The site on this DUF1579 domain-containing protein from Comamonadaceae asks a binder to cover nonpolar and aromatic side chains spread over helices, strands and loops, while accommodating the charged residues among them. The structures and outcomes below come from computation, with no experimental measurement behind them.

Target sequence: MIRRRAILLSSLGTIGLPASGAAPGHVANEWHWIYGEWRSDAEMTMKNFAFQKRRLTPENRAKISALFGKMTYEISPEKLAIIYSFNDMRHREEYTFHVSRHTSSSVTLKFNGKDAPPEMTLYKGDGFCMVRAGDNFEYFKKVA

Starting minibinder: QLSYEEFVKFLFKFLYRYMKKHKLKVNLAKIVHILLKFLVEYDDDDDDDGEEYKLENFIKRIMK

Folding the sequences together gives this model.
């Protein structure tokens, strides 16, 4: 039996989208900037990473750093691929999604499917984007 | 550092296999999230308990 931990986020202030009049295939949207290939950048991530524990050792910092720099998001209008790669190991998953919320500087994706990833918000930066990683952010640079 | 990358790769493989073995359907983003949380929350533990044992107990605690 699937454990149904009711994480009832997002249903607050349900936003009913107005009927869009945009023509298919030529949708101008405020989140077009997310389309492309985004590669995790460990150096940028760790430079801005705030550790809550005061006893953080250099070893633990190095282990955390090694977790980053391995993920790629490939985002198109209709699907998102998550790729996680080590030198000799590669995993790929693809999901469909819709934009559930956006601002001038952020886009929130809601993935379709029961076992899909959590809701994901991309925060726009200058030449990069950020996605939450615990209490911090993982930084991604656009590759294509 | 290469040894730290192999360590993280090992934990990733362990968690991926654990979830498959227990028929837990999780995605790559969730796996990375769990590993990050583990590494941040248990970074002060220098005891002799294996990292696999500590990760397994961590998973059991958060997956209940």
């Amino acid at each position: 039996m699937i454990r149904r931990r009711a994480i009832l986020l997002s249903s607050l202030g349900t936003i009913g989208l107005p009927a869009s009049g945009a023509a298919p295939g030529h949708v101008a949207n405020e989140w077009h900037w997310i389309y492309g290939e985004w590669r995790s950048d460990a150096e940028m991530t760790m430079k801005n990473f705030a550790f809550q524990k005061r006893r953080l050792t250099p070893e633990n910092r190095a282990k955390i750093s090694a977790l980053f720099g391995k993920m790629t998001y490939e985002i198109s209008p209709e699907k998102l691929a998550i790729i996680y790669s080590f030198n000799d190991m590669r995993h790929r998953e693809e999901y469909t999604f819709h934009v559930s919320r956006h601002t001038s500087s952020s886009v929130t994706l809601k993935f379709n499917g029961k076992d899909a990833p959590p809701e994901m918000t991309l925060y726009k930066g200058d030449g990069f984007c950020m996605v939450r990683a615990g209490d911090n952010f993982e930084y991604f640079k656009k590759v294509a | 550092q290469l040894s730290y990358e192999e360590f993280v790769k090992f934990l990733f493989k362990f968690l991926y296999r654990y979830m498959k073995k227990h028929k837990l359907k999780v995605n790559l983003a969730k796996i990375v999230h769990i590993l990050l949380k583990f590494l941040v929350e248990y970074d002060d533990d220098d005891d002799d308990d294996g990292e696999e044992y500590k990760l397994e107990n961590f998973i059991k605690r958060i997956m209940k």

The binder's first helix lies against target K63, L67, F86 and M89, and its second runs from target Y84 and E93 toward F49. Each trial alters the template, the best design so far.

In trial 1, variant V8L/L35M/V40L is predicted to be affinity-lowering. In the first helix, L8 keeps target A66, L67 and F86 but loses K63. In the second, M35 still meets target L67, and L40 trades F49 for F51 and I64. All three changes remain nonpolar, suggesting a problem of shape, although none can be singled out.

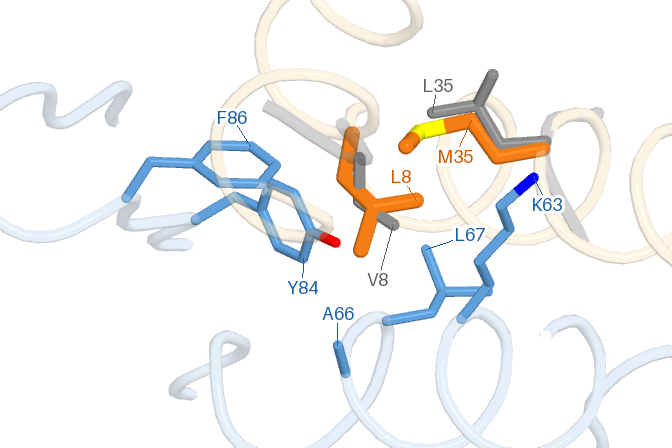
V8L and L35M near target K63, A66, L67 and F86, with old side chains gray, new ones orange and target residues blue. Throughout, dashed lines are the polar contacts of just the one model drawn; a bond that most other predictions lack is treated as absent in the text.

On the prediction for trial 2, V32A/E41P would make binding much weaker. The variant has no reliable placement on the target. Alanine may leave a gap where binder V32 meets target L67, M71 and Y84. E41 has no stable contact, but proline there could distort the second helix.

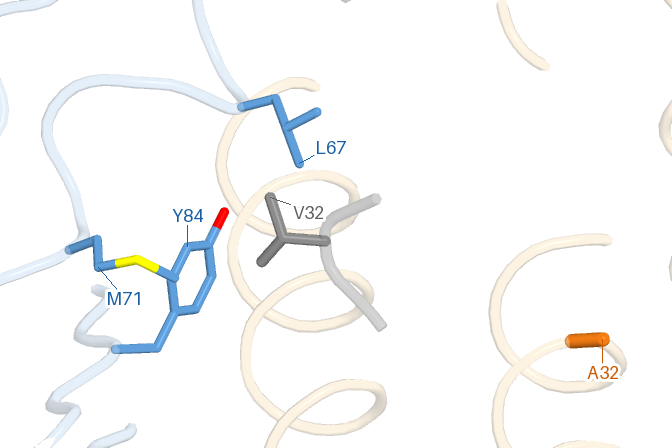
V32A, laid onto the template's pose, beside target L67, M71 and Y84.

In trial 3, F7W/L35N is expected to strongly disfavor complex formation, and the model again finds no convincing arrangement. The template's F7 rests against target K63 and its L35 against L67. A polar amide is a plausible mismatch for that leucine, though the larger ring at position 7 is not tested separately.

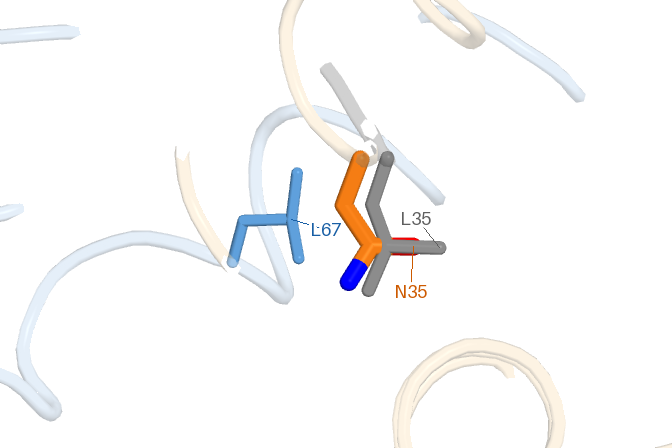
L35N beside target L67.

In trial 4, variant L35E/Y42L/K64E is computed to be sharply affinity-lowering, with its position on the target unresolved. Binder Y42 only grazes target N60, and K64 has no lasting contact. The likeliest cost is a carboxylate replacing the nonpolar partner of target L67.

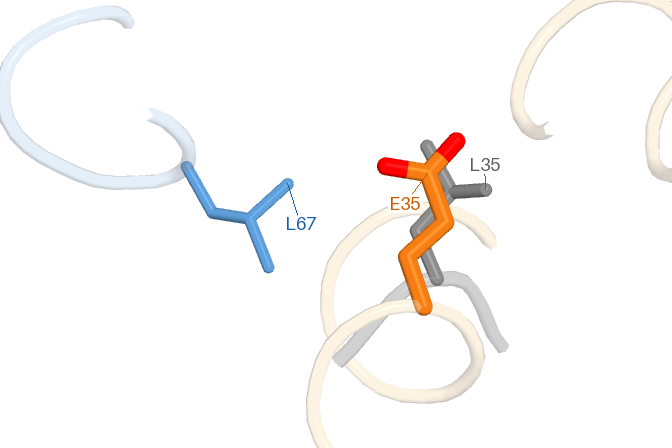
L35E beside target L67.

On the prediction for trial 5, E5Q/A29S would leave binding about the same. Binder Q5 replaces a salt bridge to target K70 with a hydrogen bond and rests on A66, so the charge appears dispensable. S29, like the alanine before it, only brushes the target near M71 and I82.

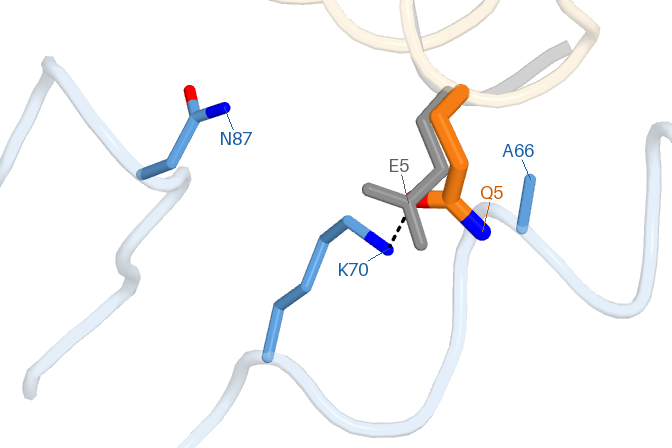
E5Q with target A66, K70 and N87.

In trial 6, L2G/L28P is expected to leave complex formation largely unaffected. Binder position 2 stays clear of the target. P28 keeps target I82, Y84, H91 and E93, but loses R92 and the backbone hydrogen bond to E93. Proline is often tolerated at the start of a helix, which may explain its fit here.

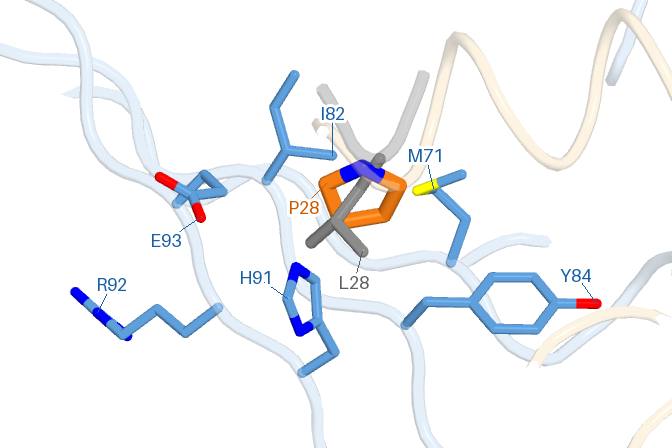
L28P with target I82, Y84, H91, R92 and E93.

In trial 7, variant K9F/L28E is predicted to be strongly affinity-lowering. Binder F9 retains target F86 and M89 but cannot form the salt bridge to D88. E28 hydrogen-bonds to target H91, yet loses I82 and brings its negative charge close to E93. That repulsion is a plausible cause, and binder F12, K13 and V32 also lose some packing.

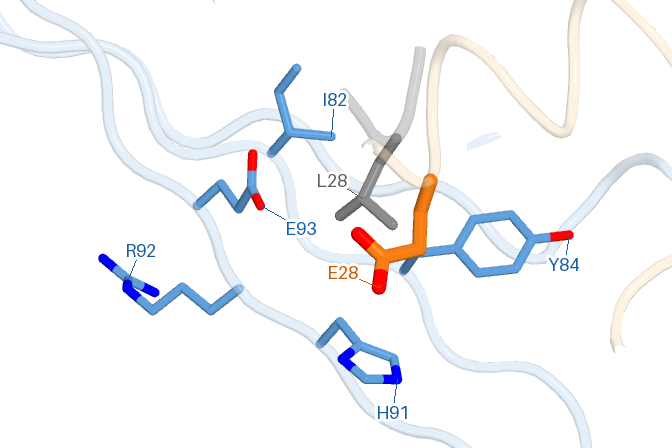
L28E with target I82, Y84, H91 and E93.

On the prediction for trial 8, V32F/M63Q would make little difference to binding. Binder F32 keeps target L67, M71 and Y84 and adds F68, while position 63 remains outside the interface. This nonpolar patch seems to have room for a ring without rewarding it.

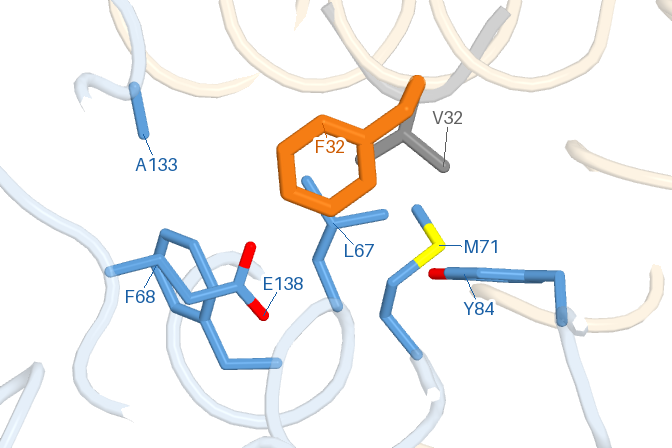
V32F with target L67, F68, M71 and Y84.

In trial 9, N27L/K64W is expected to weigh heavily against complex formation, and no dependable complex emerges. Binder N27, in the loop before the second helix, lies on target P117, whereas K64 has no regular partner. These contacts do not explain the loss.

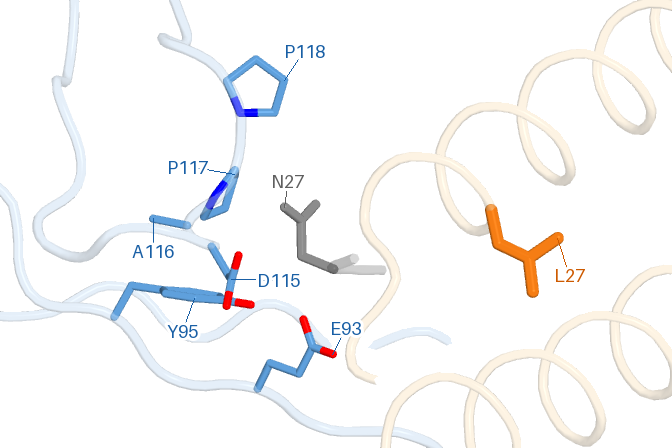
N27L, laid onto the template's pose, near target E93, Y95 and P117.

In trial 10, variant D43Y/D44Q is modelled as markedly affinity-lowering. Both loop aspartates of the binder make only glancing contacts, near target R55 and N60. Y43 now lies on target N60 and K63, with a backbone hydrogen bond to N60, and Q44 skims R54 and L56. The binder shifts, and its Y4 loses target E59 and A62 while its E5 loses the salt bridge to K70. Removing acids near target arginines, or adding a ring, may drive the shift.

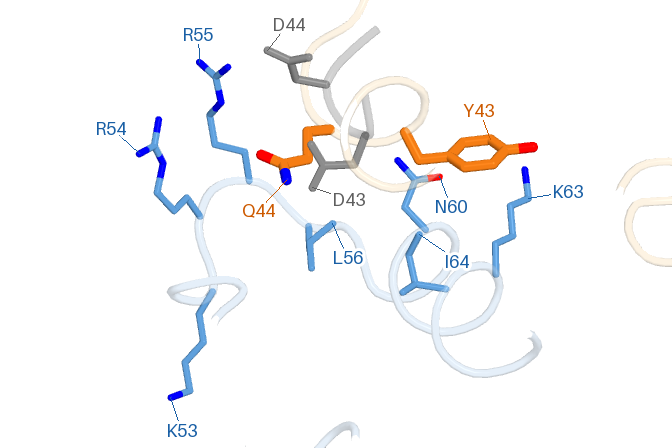
D43Y and D44Q with target R54, R55, L56, N60 and K63.

On the prediction for trial 11, Y4P/A29Q would make binding stronger. Early in the first helix, binder P4 keeps target A62 and K63 and gives up E59. Where A29 makes only faint contact, Q29 hydrogen-bonds to target Y73 and packs against I82 and P117. Its longer reach could explain the gain, but proline may contribute too. Both changes enter the template.

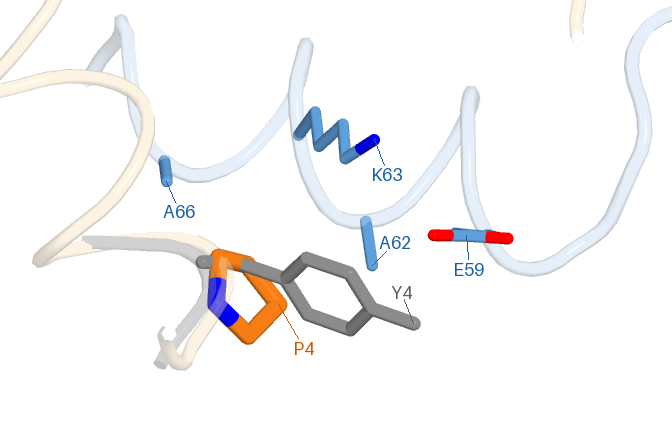
Y4P with target E59, A62, K63 and A66.

In trial 12, K9R/L35F is expected to strongly disfavor complex formation. Binder R9 preserves both the packing on target F86 and the salt bridge to D88, and F35 still meets L67. Only the contact of binder V8 with target K63 disappears, which hardly accounts for the loss. Every variant replacing L35 has fared worse, suggesting a need for leucine's particular shape.

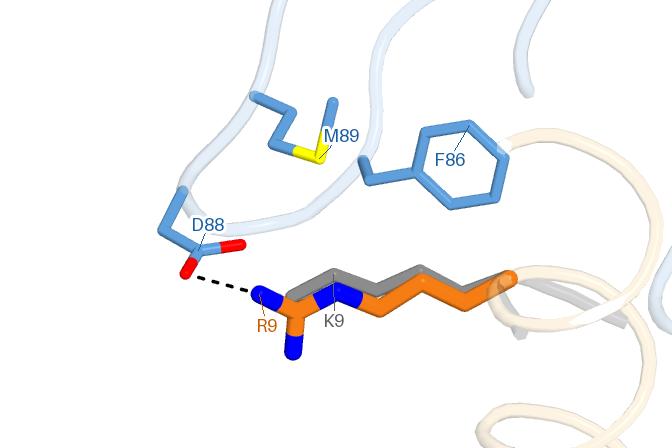
K9R with target F86, D88 and M89.

In trial 13, variant F12V/L36A is predicted to be roughly affinity-preserving. Binder V12 keeps target Y84 but loses F86, M89 and H91, and A36 keeps A133 but loses F49, L67 and F68. Meanwhile, binder N27 gains target I82 and Y95, and Q29 gains V131. Closer packing on the target's strands may offset the smaller side chains.

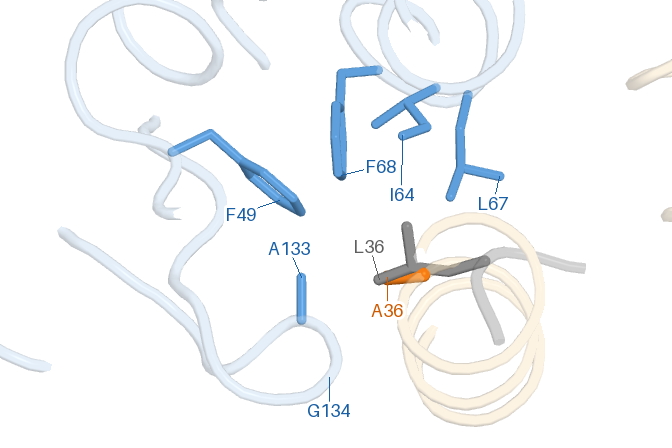
L36A with target F49, L67, F68 and A133.

On the prediction for trial 14, F7W/K9I/V40I would leave binding much as it is. Binder W7 still lies on target K63, and I40 moves from F51, the valine's partner in this template, to F49 and K53. I9 keeps target F86 without the salt bridge to D88. Tolerance of these changes points toward L35N as the problem in trial 3 and L28E in trial 7, although the template now differs.

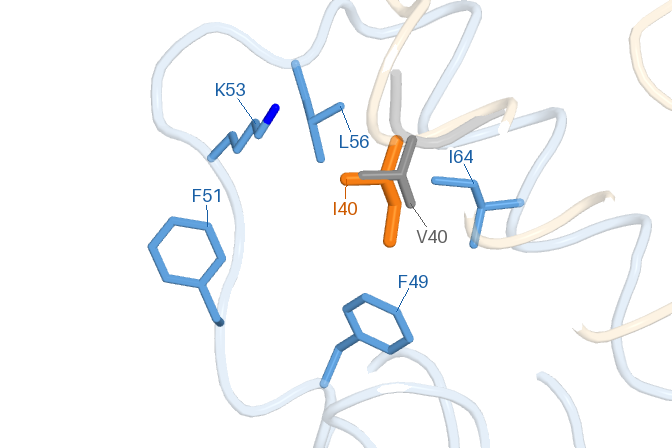
V40I with target F49, F51 and K53.

In trial 15, F10K/H33S/L36V is expected to favor complex formation. Binder position 10 has no stable target contact before or after. H33 hydrogen-bonds to the backbone of target R132, whereas S33 packs on A133 and bonds to the G134 backbone through both its hydroxyl and its main chain. V36 keeps target F49, F68 and A133 and exchanges L67 for G134. Smaller side chains may let the second helix settle against this loop, though no single change can be credited. All three enter the template.

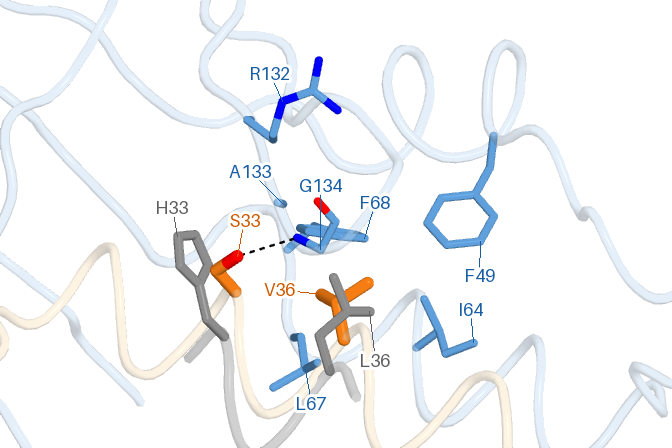
H33S and L36V with target F49, F68, R132, A133 and G134.

In trial 16, variant L28S/D45G is computed to be essentially affinity-preserving. Binder S28 loses packing on target I82, H91 and E93 but keeps Y84, and adds a hydroxyl hydrogen bond to E93 alongside the backbone one. This bond, and a new salt bridge from binder K25 to target D115, may compensate. Position 45 stays away from the interface, and the template is unchanged.

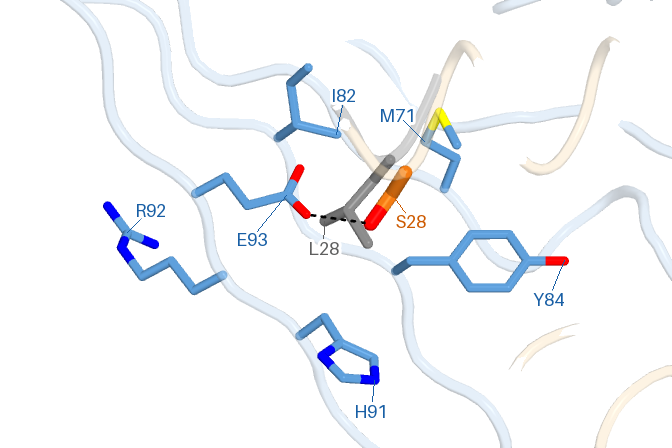
L28S with target I82, Y84, H91 and E93.

The best design is the template from trial 15. It carries Y4P/F10K/A29Q/H33S/L36V and is predicted to bind much more strongly than the starting design, with a confidently modelled interface.

Final sequence: QLSPEEFVKKLFKFLYRYMKKHKLKVNLQKIVSILVKFLVEYDDDDDDDGEEYKLENFIKRIMK

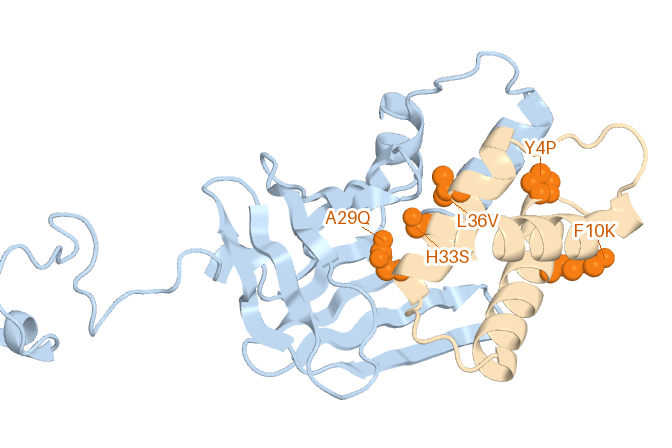
The final complex, with the target pale blue, the binder pale orange and side chains that differ from the start as orange spheres.

The predictions favor a nonpolar core in which binder V8, V32, L35 and L39 cover target I64, L67, M71, Y84 and F86. Leucine is the safest choice at position 35, although its replacements are all tested alongside other changes. Position 32 accepts valine or phenylalanine, and position 28 accepts uncharged leucine, proline or serine. Around this core, the favored design has proline at 4, glutamine at 29 reaching target M120, V131 and the R132 backbone, and compact serine and valine at 33 and 36 against target A133 and G134. The ring at binder position 12 and the charges at 5 and 9 appear replaceable.

The predictions argue against polar or charged side chains facing target L67 and an acid beside target E93. They also advise caution with the paired changes V32A/E41P, N27L/K64W and D43Y/D44Q, where the separate contributions remain unresolved.